# Editing a minibinder against a Streptomyces ricin-domain protein

How can a helical binder grip a surface that mixes aromatic rings, small polar side chains and exposed backbone? Covering it displaces water, and the binder must repay that cost with close packing or new hydrogen bonds. Here the surface belongs to a RICIN domain-containing protein from an unclassified Streptomyces, and the binder is a 66-residue, two-helix miniprotein.

Target sequence: MTLTSKIRRLAAAGAATLAVAATSLVGATSASAEVTYPGYKLPNHQTGLCLEASGEGTTAGTAVTQWRCESGSLHQLWYASHNAYGQPILINSYSGLCLDISGASKSAGARLILWHCNNGWNQVWTEQNLAYVNPTTGHAVDVPGGTDVWGTQMIAYPFNGRANQLWGSYPSTGW

Starting binder: DDDDDDSGLTREEKREKRKEFMKEFKEFQKLHKFYMKNYNKMSDEIKKLFEQKFEKVHKKMREVYA

A model of the two together, with the target as the first chain:
């Protein structure tokens, strides 16, 4: 049984016309403002390094690290979406996986990974003045100790507004 | 700025492939929103089929923007 057949069966339980419209590419005009490119880079304001999927990893559990910003590197591109509750999530363009607090840890210094998008509270990231803050914990995406070492894994750490918690968004004009 | 890369495509051909992919990506984003909204009502089998579809979309993105 194909995914399309399962979508049609799921929609038949609710609203088959809506599911057919989704598969027919209806509504493309309003969606163009949401994502014109495959994402945007997130350079850190203290280090100048880009948030990335470590080693171009495509599997759940891939570390989220910082690295030299590289033109054409999809693993350094991110796009926003929303979960079932309308809360913002951040998706890596290379893998389609969500930015995630490992183990759903509430501890300061919990490591950040990529994981399957699952509506978990530990995948919610509200943008606040260039910081990405998890509303359940008050922890931001943070470069530990403000280090400029390439490959350092990002952590979730109490929001403090310092430059190592601030990430610039650029349009992906040359990605 | 070279018109060719590892794919053998000209700059114009790459732009057209990317433009066409972005239409597919916008439809994927609608499908992804549907998946997230219905996640808790899906069996593990259905979730896996969606995840496989999403993997294929991002694999295609990697190929198109290589």
């Amino acid at each position: 049984m194909t995914l399309t057949s399962k979508i049609r069966r799921l929609a038949a339980a609710g609203a088959a016309t809506l599911a057919v419209a989704a598969t027919s590419l209806v509504g493309a005009t309003s969606a163009s403002a949401e994502v014109t490119y495959p994402g945007y880079k997130l350079p850190n304001h203290q280090t100048g390094l880009c948030l990335e999927a470590s080693g171009e990893g495509t599997t759940a559990g891939t570390a989220v690290t910082q690295w030299r910003c590289e033109s054409g590197s999809l693993h350094q591109l991110w796009y926003a979406s929303h979960n079932a509750y309308g809360q913002p999530i951040l998706i890596n363009s290379y893998s389609g996986l969500c930015l995630d607090i490992s183990g759903a840890s509430k501890s300061a210094g919990a490591r950040l990974i990529l994981w399957h998008c699952n509506n978990g509270w530990n995948q919610v990231w509200t943008e606040q003045n260039l910081a990405y803050v998890n509303p359940t914990t008050g922890h931001a995406v943070d470069v530990p100790g403000g280090t400029d070492v390439w490959g350092t894994q990002m952590i979730a750490y109490p929001f403090n507004g310092r430059a190592n918690q601030l990430w610039g968004s650029y349009p992906s004009t040359g990605w | 700025d070279d018109d060719d890369d590892d794919s053998g495509l000209t700059r114009e051909e790459k732009r057209e492939k990317r433009k066409e992919f972005m239409k597919e990506f916008k439809e994927f984003q609608k499908l992804h929103k549907f998946y997230m909204k219905n996640y808790n009502k899906m069996s593990d089998e259905i979730k896996k089929l969606f995840e496989q579809k999403f993997e294929k979309v991002h694999k295609k993105m990697r190929e198109v923007y290589a």

Every structure and binding effect here is computed, not measured in a laboratory. Each candidate edits the template, meaning the best binder so far, and is compared with it.

## E27V, K37W and H58Q

Do E27V, K37W and H58Q damage the interface?

Result: Yes, predicted binding suffers. Binder Gln58 still lies against target Ser95 and Gly96, but lacks the histidine's hydrogen bond to target Tyr79, a plausible cost. Val27 and Trp37 add no firm contact. The template stays.

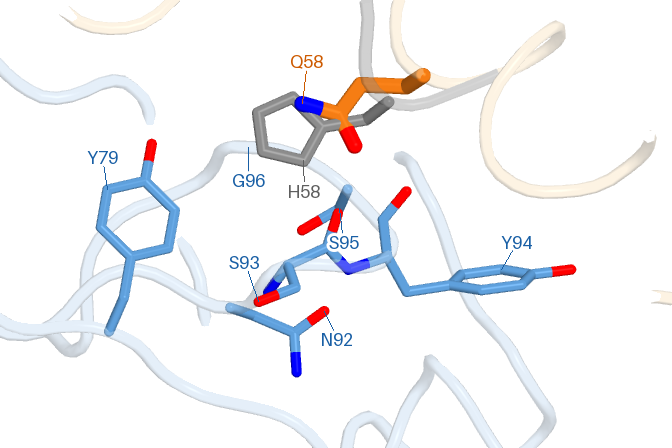
H58Q near target Tyr79 and Ser95, with the old side chain gray, the new one orange and target residues blue. These views use one predicted model apiece and draw its polar contacts as dashes; some don't hold up in repeat predictions, and the text doesn't count them.

## E12A, L31E and H32F

How do E12A, L31E and H32F rate?

Result: Beneficial, by prediction, and this candidate becomes the template. Binder His32 meets only target Cys117, whereas Phe32 also reaches Ile89 and Ile91. A nonpolar ring plausibly suits that greasy patch, though the edit is not tested alone. Ala12 is off the interface and Glu31 only grazes it.

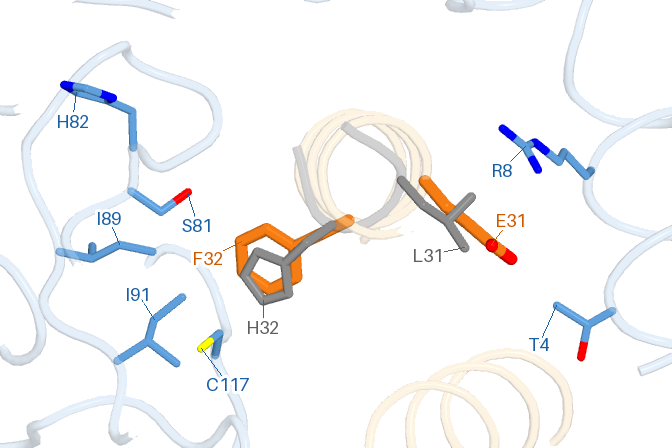
H32F and L31E with target Arg8, Ile89, Ile91 and Cys117.

## K33I and K37P

What do K33I and K37P mean for binding?

Result: Greatly reduced predicted binding. The contacts do not explain it: binder position 33 stays clear of the target, and 37 still brushes target Ala84. Proline may disturb the first helix.

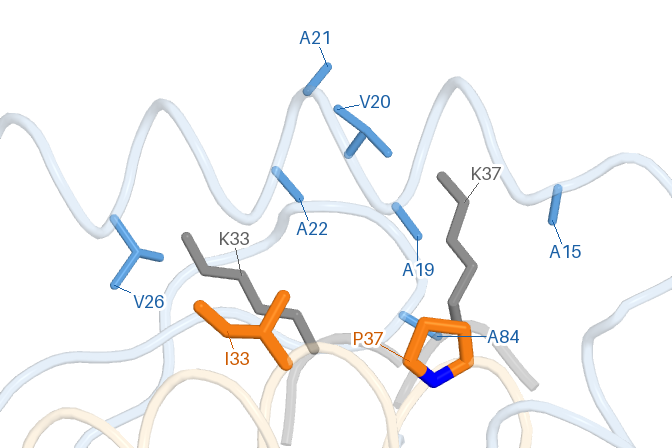
K33I and K37P with target Ala84 among the residues drawn.

## M36F, Y39F and I46F

Would M36F, Y39F and I46F help or hurt?

Result: Hurt badly, with no reliable complex predicted. In the template, binder Met36 nestles among target Asn83, Cys117 and Asn119, while Tyr39 rests on target Asn118. A rigid ring at 36 may fit poorly, but the other edits could contribute.

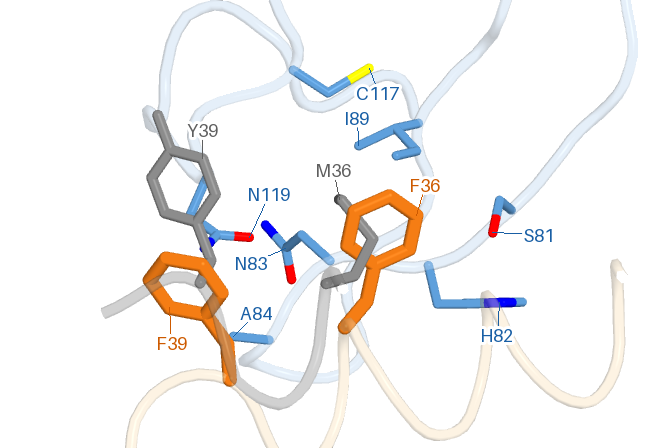
M36F and Y39F near target Asn83, Cys117 and Asn119.

## F25S, E31P and K56R

Imagine the template with F25S, E31P and K56R. How would affinity compare?

Result: Lower predicted affinity. Binder Phe25 leans on target Tyr79; the small Ser25 meets target Tyr37 instead, and the binder shifts. Lost ring packing or a helix strained by Pro31 could be responsible. Position 56 makes no lasting contact.

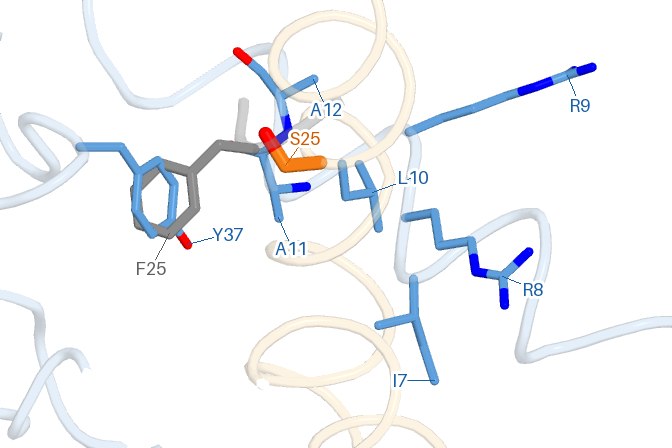
F25S with target Tyr37 among the residues drawn.

## E27R, E31Q and Y65L

Do E27R, E31Q and Y65L harm the interface?

Result: Yes, severely, and the model cannot place the binder with confidence. The template's Glu27 forms a salt bridge with target Arg8, which an arginine would tend to repel. Y65L also removes a ring from target Pro38, Leu74 and Trp175.

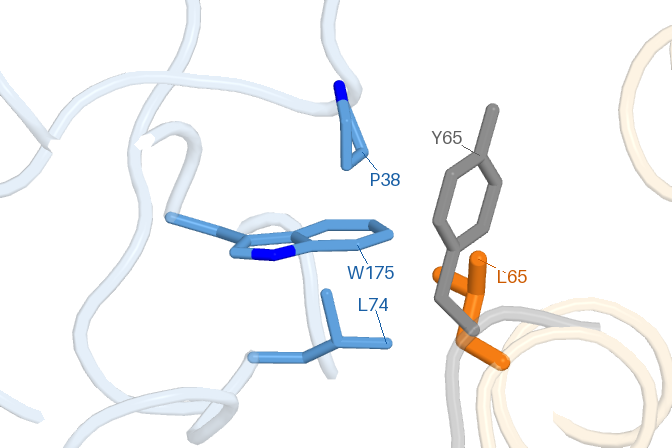
Y65L, laid onto the earlier pose, beside target Pro38, Leu74 and Trp175.

## F50W and E51D

What is the verdict on F50W and E51D?

Result: Harmful, in the prediction. Binder Phe50 touches target Ile7, and the bulkier Trp50 loses that contact, perhaps because it fits less well. The shortened Asp51 still reaches target His116.

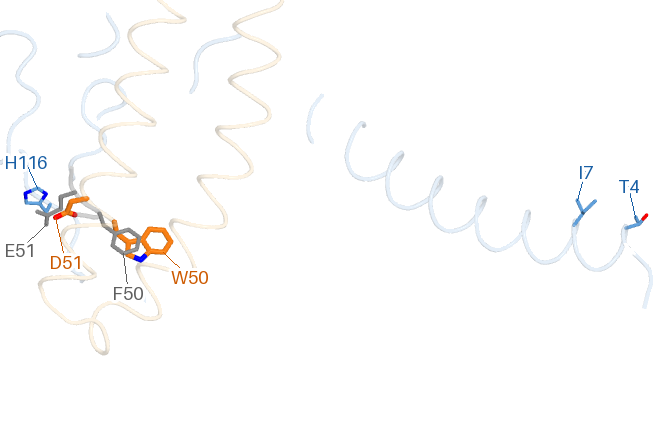
F50W and E51D with target Thr4, Ile7 and His116.

## M36L, E51Q and Y65F

How do M36L, E51Q and Y65F affect binding?

Result: Enhanced predicted binding, making this the new template. Binder Leu36 keeps methionine's contacts, including the backbone hydrogen bond to target Asn119, and adds Asn118. Gln51 stays on target His116. Without its hydroxyl, the ring at 65 moves to target Val35, Thr36 and Tyr37. Binder Tyr35 also gains a hydrogen bond to the backbone of target Cys117. No single edit can claim the improvement.

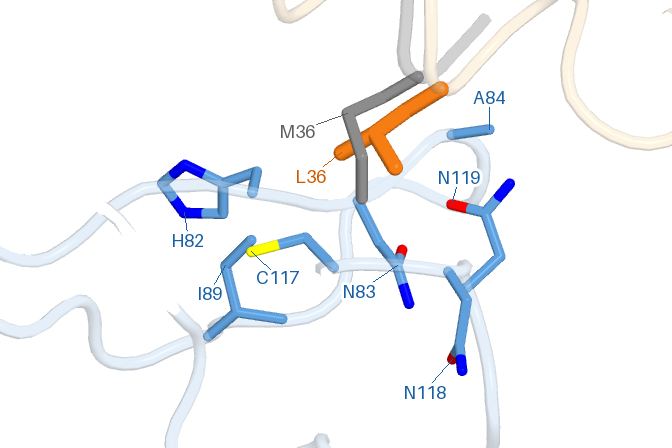
M36L among target Asn83, Cys117, Asn118 and Asn119.

## M22L, Y39H and R62W

Are M22L, Y39H and R62W a help or a hindrance?

Result: A major hindrance, with no dependable pose predicted. The template's Arg62 hydrogen-bonds to the backbone of target Tyr94, a reach tryptophan may not match. Binder Met22 and Tyr39, which cover target Pro38 and Asn118 respectively, change too, so the cause is uncertain.

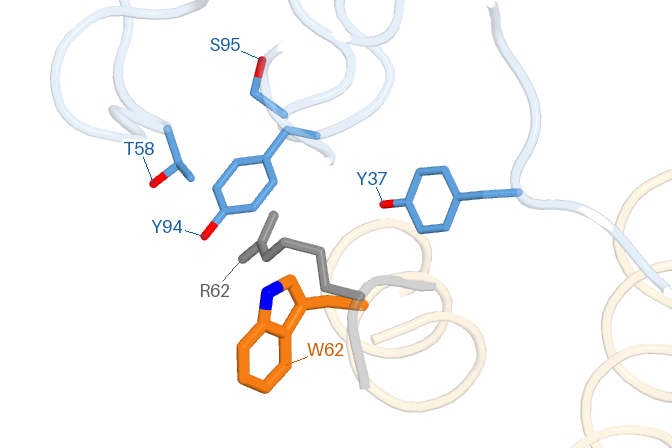
R62W, laid onto the earlier pose, near target Tyr37 and Tyr94.

## K41S and H58F

Suppose the template carries K41S and H58F. What happens to affinity?

Result: Predicted affinity falls sharply. Binder Phe58 lies along target Ser93, Ser95 and Gly96, without histidine's hydrogen bond to Tyr79. Elsewhere, binder Phe32 loses target Ile89 and Leu36 loses target Asn83. Position 41 has no steady contact before or after, so its role is unclear.

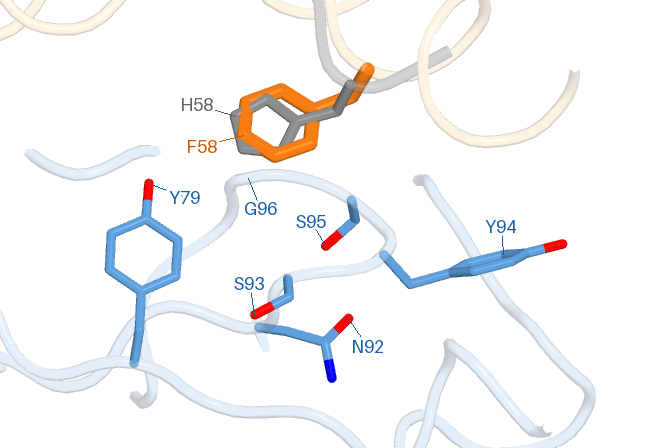
H58F beside target Tyr79, Ser93, Ser95 and Gly96.

## K19E, K37E and Q51T

Do K19E, K37E and Q51T weaken the interface?

Result: Yes, predicted binding drops. Binder Glu19 and Thr51 keep their predecessors' partners, target Val35 and His116, and position 37 remains marginal. Binder Tyr35 loses its hydrogen bond to target Cys117, which may matter, but the edited contacts offer no explanation.

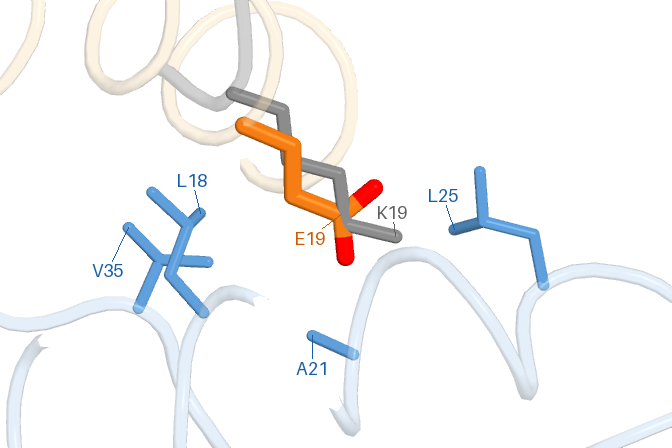
K19E with target Val35 among the residues drawn.

## I46E and H58F

How should I46E and H58F be rated?

Result: Beneficial, the model predicts, and both edits enter the template. The binder shifts, and Phe58 trades histidine's hydrogen bond for broad packing across target Tyr79, Ser93, Tyr94, Ser95 and Gly96. Position 46 stays off the interface.

H58F fares very differently beside K41S, where its ring misses both target tyrosines. Its value seems to depend on the accompanying edit and the resulting pose.

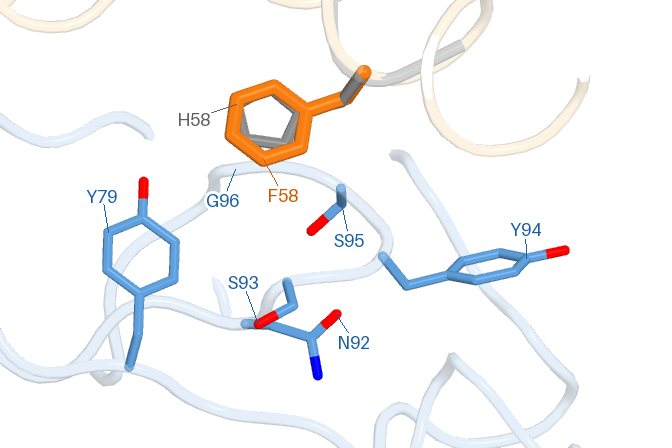
H58F beside target Tyr79 and the stretch from Asn92 to Gly96.

## R18I and M61T

What follows from R18I and M61T?

Result: Much weaker predicted binding. Binder Ile18 keeps arginine's contact with target Val35. Binder Met61 spans target Tyr37 and Pro38, but Thr61 reaches only Tyr37, suggesting that length matters here. Binder Phe65 also slips off target Thr36.

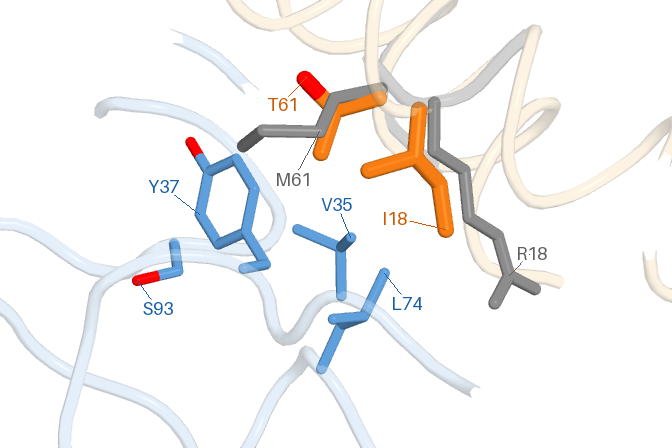
M61T and R18I near target Val35 and Tyr37, with the old binder laid onto the new pose.

## L36F, Q51E and F58K

Would L36F, Q51E and F58K aid or impair the interaction?

Result: Impair it greatly, leaving no credible predicted complex. F58K puts a charge where a ring covers target Tyr79 and Tyr94, and phenylalanine at binder position 36 may again crowd the target's asparagines. Q51E restores a glutamate that earlier templates tolerate.

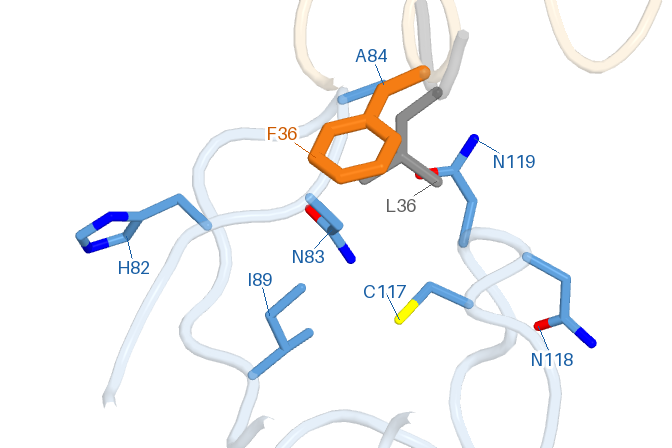
L36F, laid onto the earlier pose, near target Asn83, Asn118 and Asn119.

## L36N and M61I

With L36N and M61I, how would affinity compare with the template's?

Result: Far lower, by prediction. Binder Asn36 hydrogen-bonds to the backbone of target His82 but leaves Cys117, Asn118 and Asn119. The branched Ile61 loses target Tyr37 and Pro38. The binder shifts, and the new bond apparently cannot repay the lost packing.

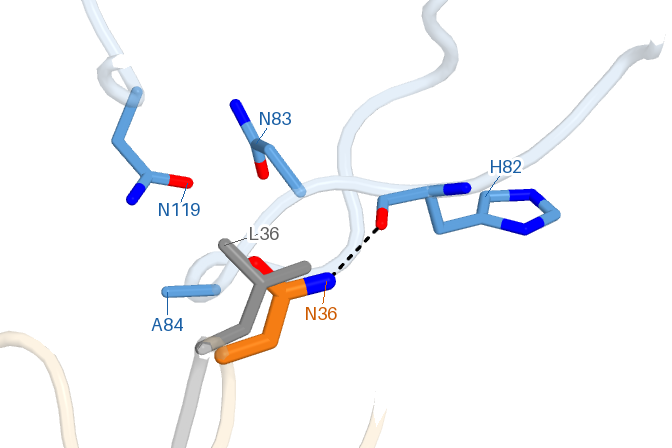
L36N near target His82, Asn83 and Asn119, with the old binder laid onto the new pose.

## R11M, F32S and F65L

Do R11M, F32S and F65L damage the interface?

Result: Yes, predicted binding suffers heavily. Binder Met11 cannot keep arginine's salt bridge to target Glu34, and Ser32 leaves the target's isoleucine patch. Leu65 retains target Tyr37 but exchanges Val35 and Thr36 for Leu74. The pose shifts, and any of these losses could contribute.

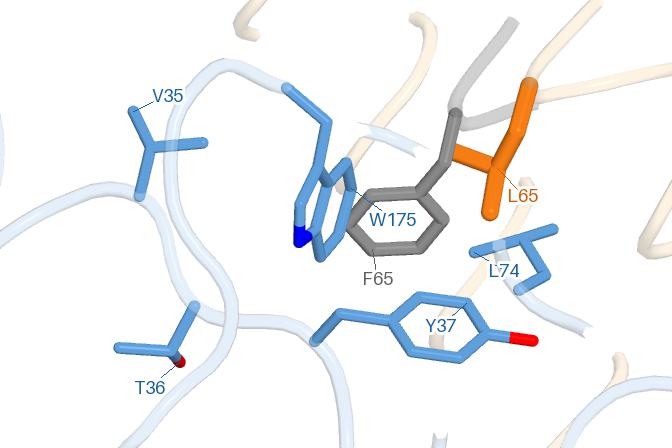
F65L with target Val35, Thr36, Tyr37 and Leu74.

## What does this target want from a binder?

The best design is the I46E and H58F candidate, which also inherits E12A, L31E, H32F, M36L, E51Q and Y65F. It is predicted to bind far better than the starting binder, with a confidently modelled interface.

Final binder: DDDDDDSGLTRAEKREKRKEFMKEFKEFQKEFKFYLKNYNKMSDEEKKLFQQKFEKVFKKMREVFA

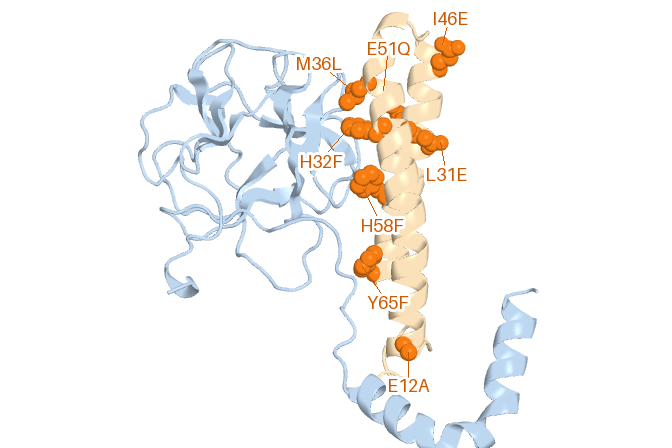
The final complex, with the target pale blue, the binder pale orange and side chains that differ from the start as orange spheres.

On the first helix, the predictions favor a ring at 25 against target Pro38 and Tyr79, phenylalanine at 32 over target Ile89 and Ile91, and leucine at 36 beside target Cys117 and its neighboring asparagines. On the second, they favor a long, flexible methionine at 61 and a ring at 65 near target Tyr37. Phenylalanine at 58 is favored in a pose that lets it reach target Tyr79 and Tyr94.

Polar links complete the modelled interface: binder Arg11 pairs with target Glu34, while binder Tyr35 and Arg62 bond to the target backbone at Cys117 and Tyr94, respectively.

Since the edits come in groups, the cautions are inferences. The predictions discourage prolines in the first helix, smaller replacements for the rings at 25, 32 and 65, phenylalanine or asparagine at 36, and short, branched side chains at 61.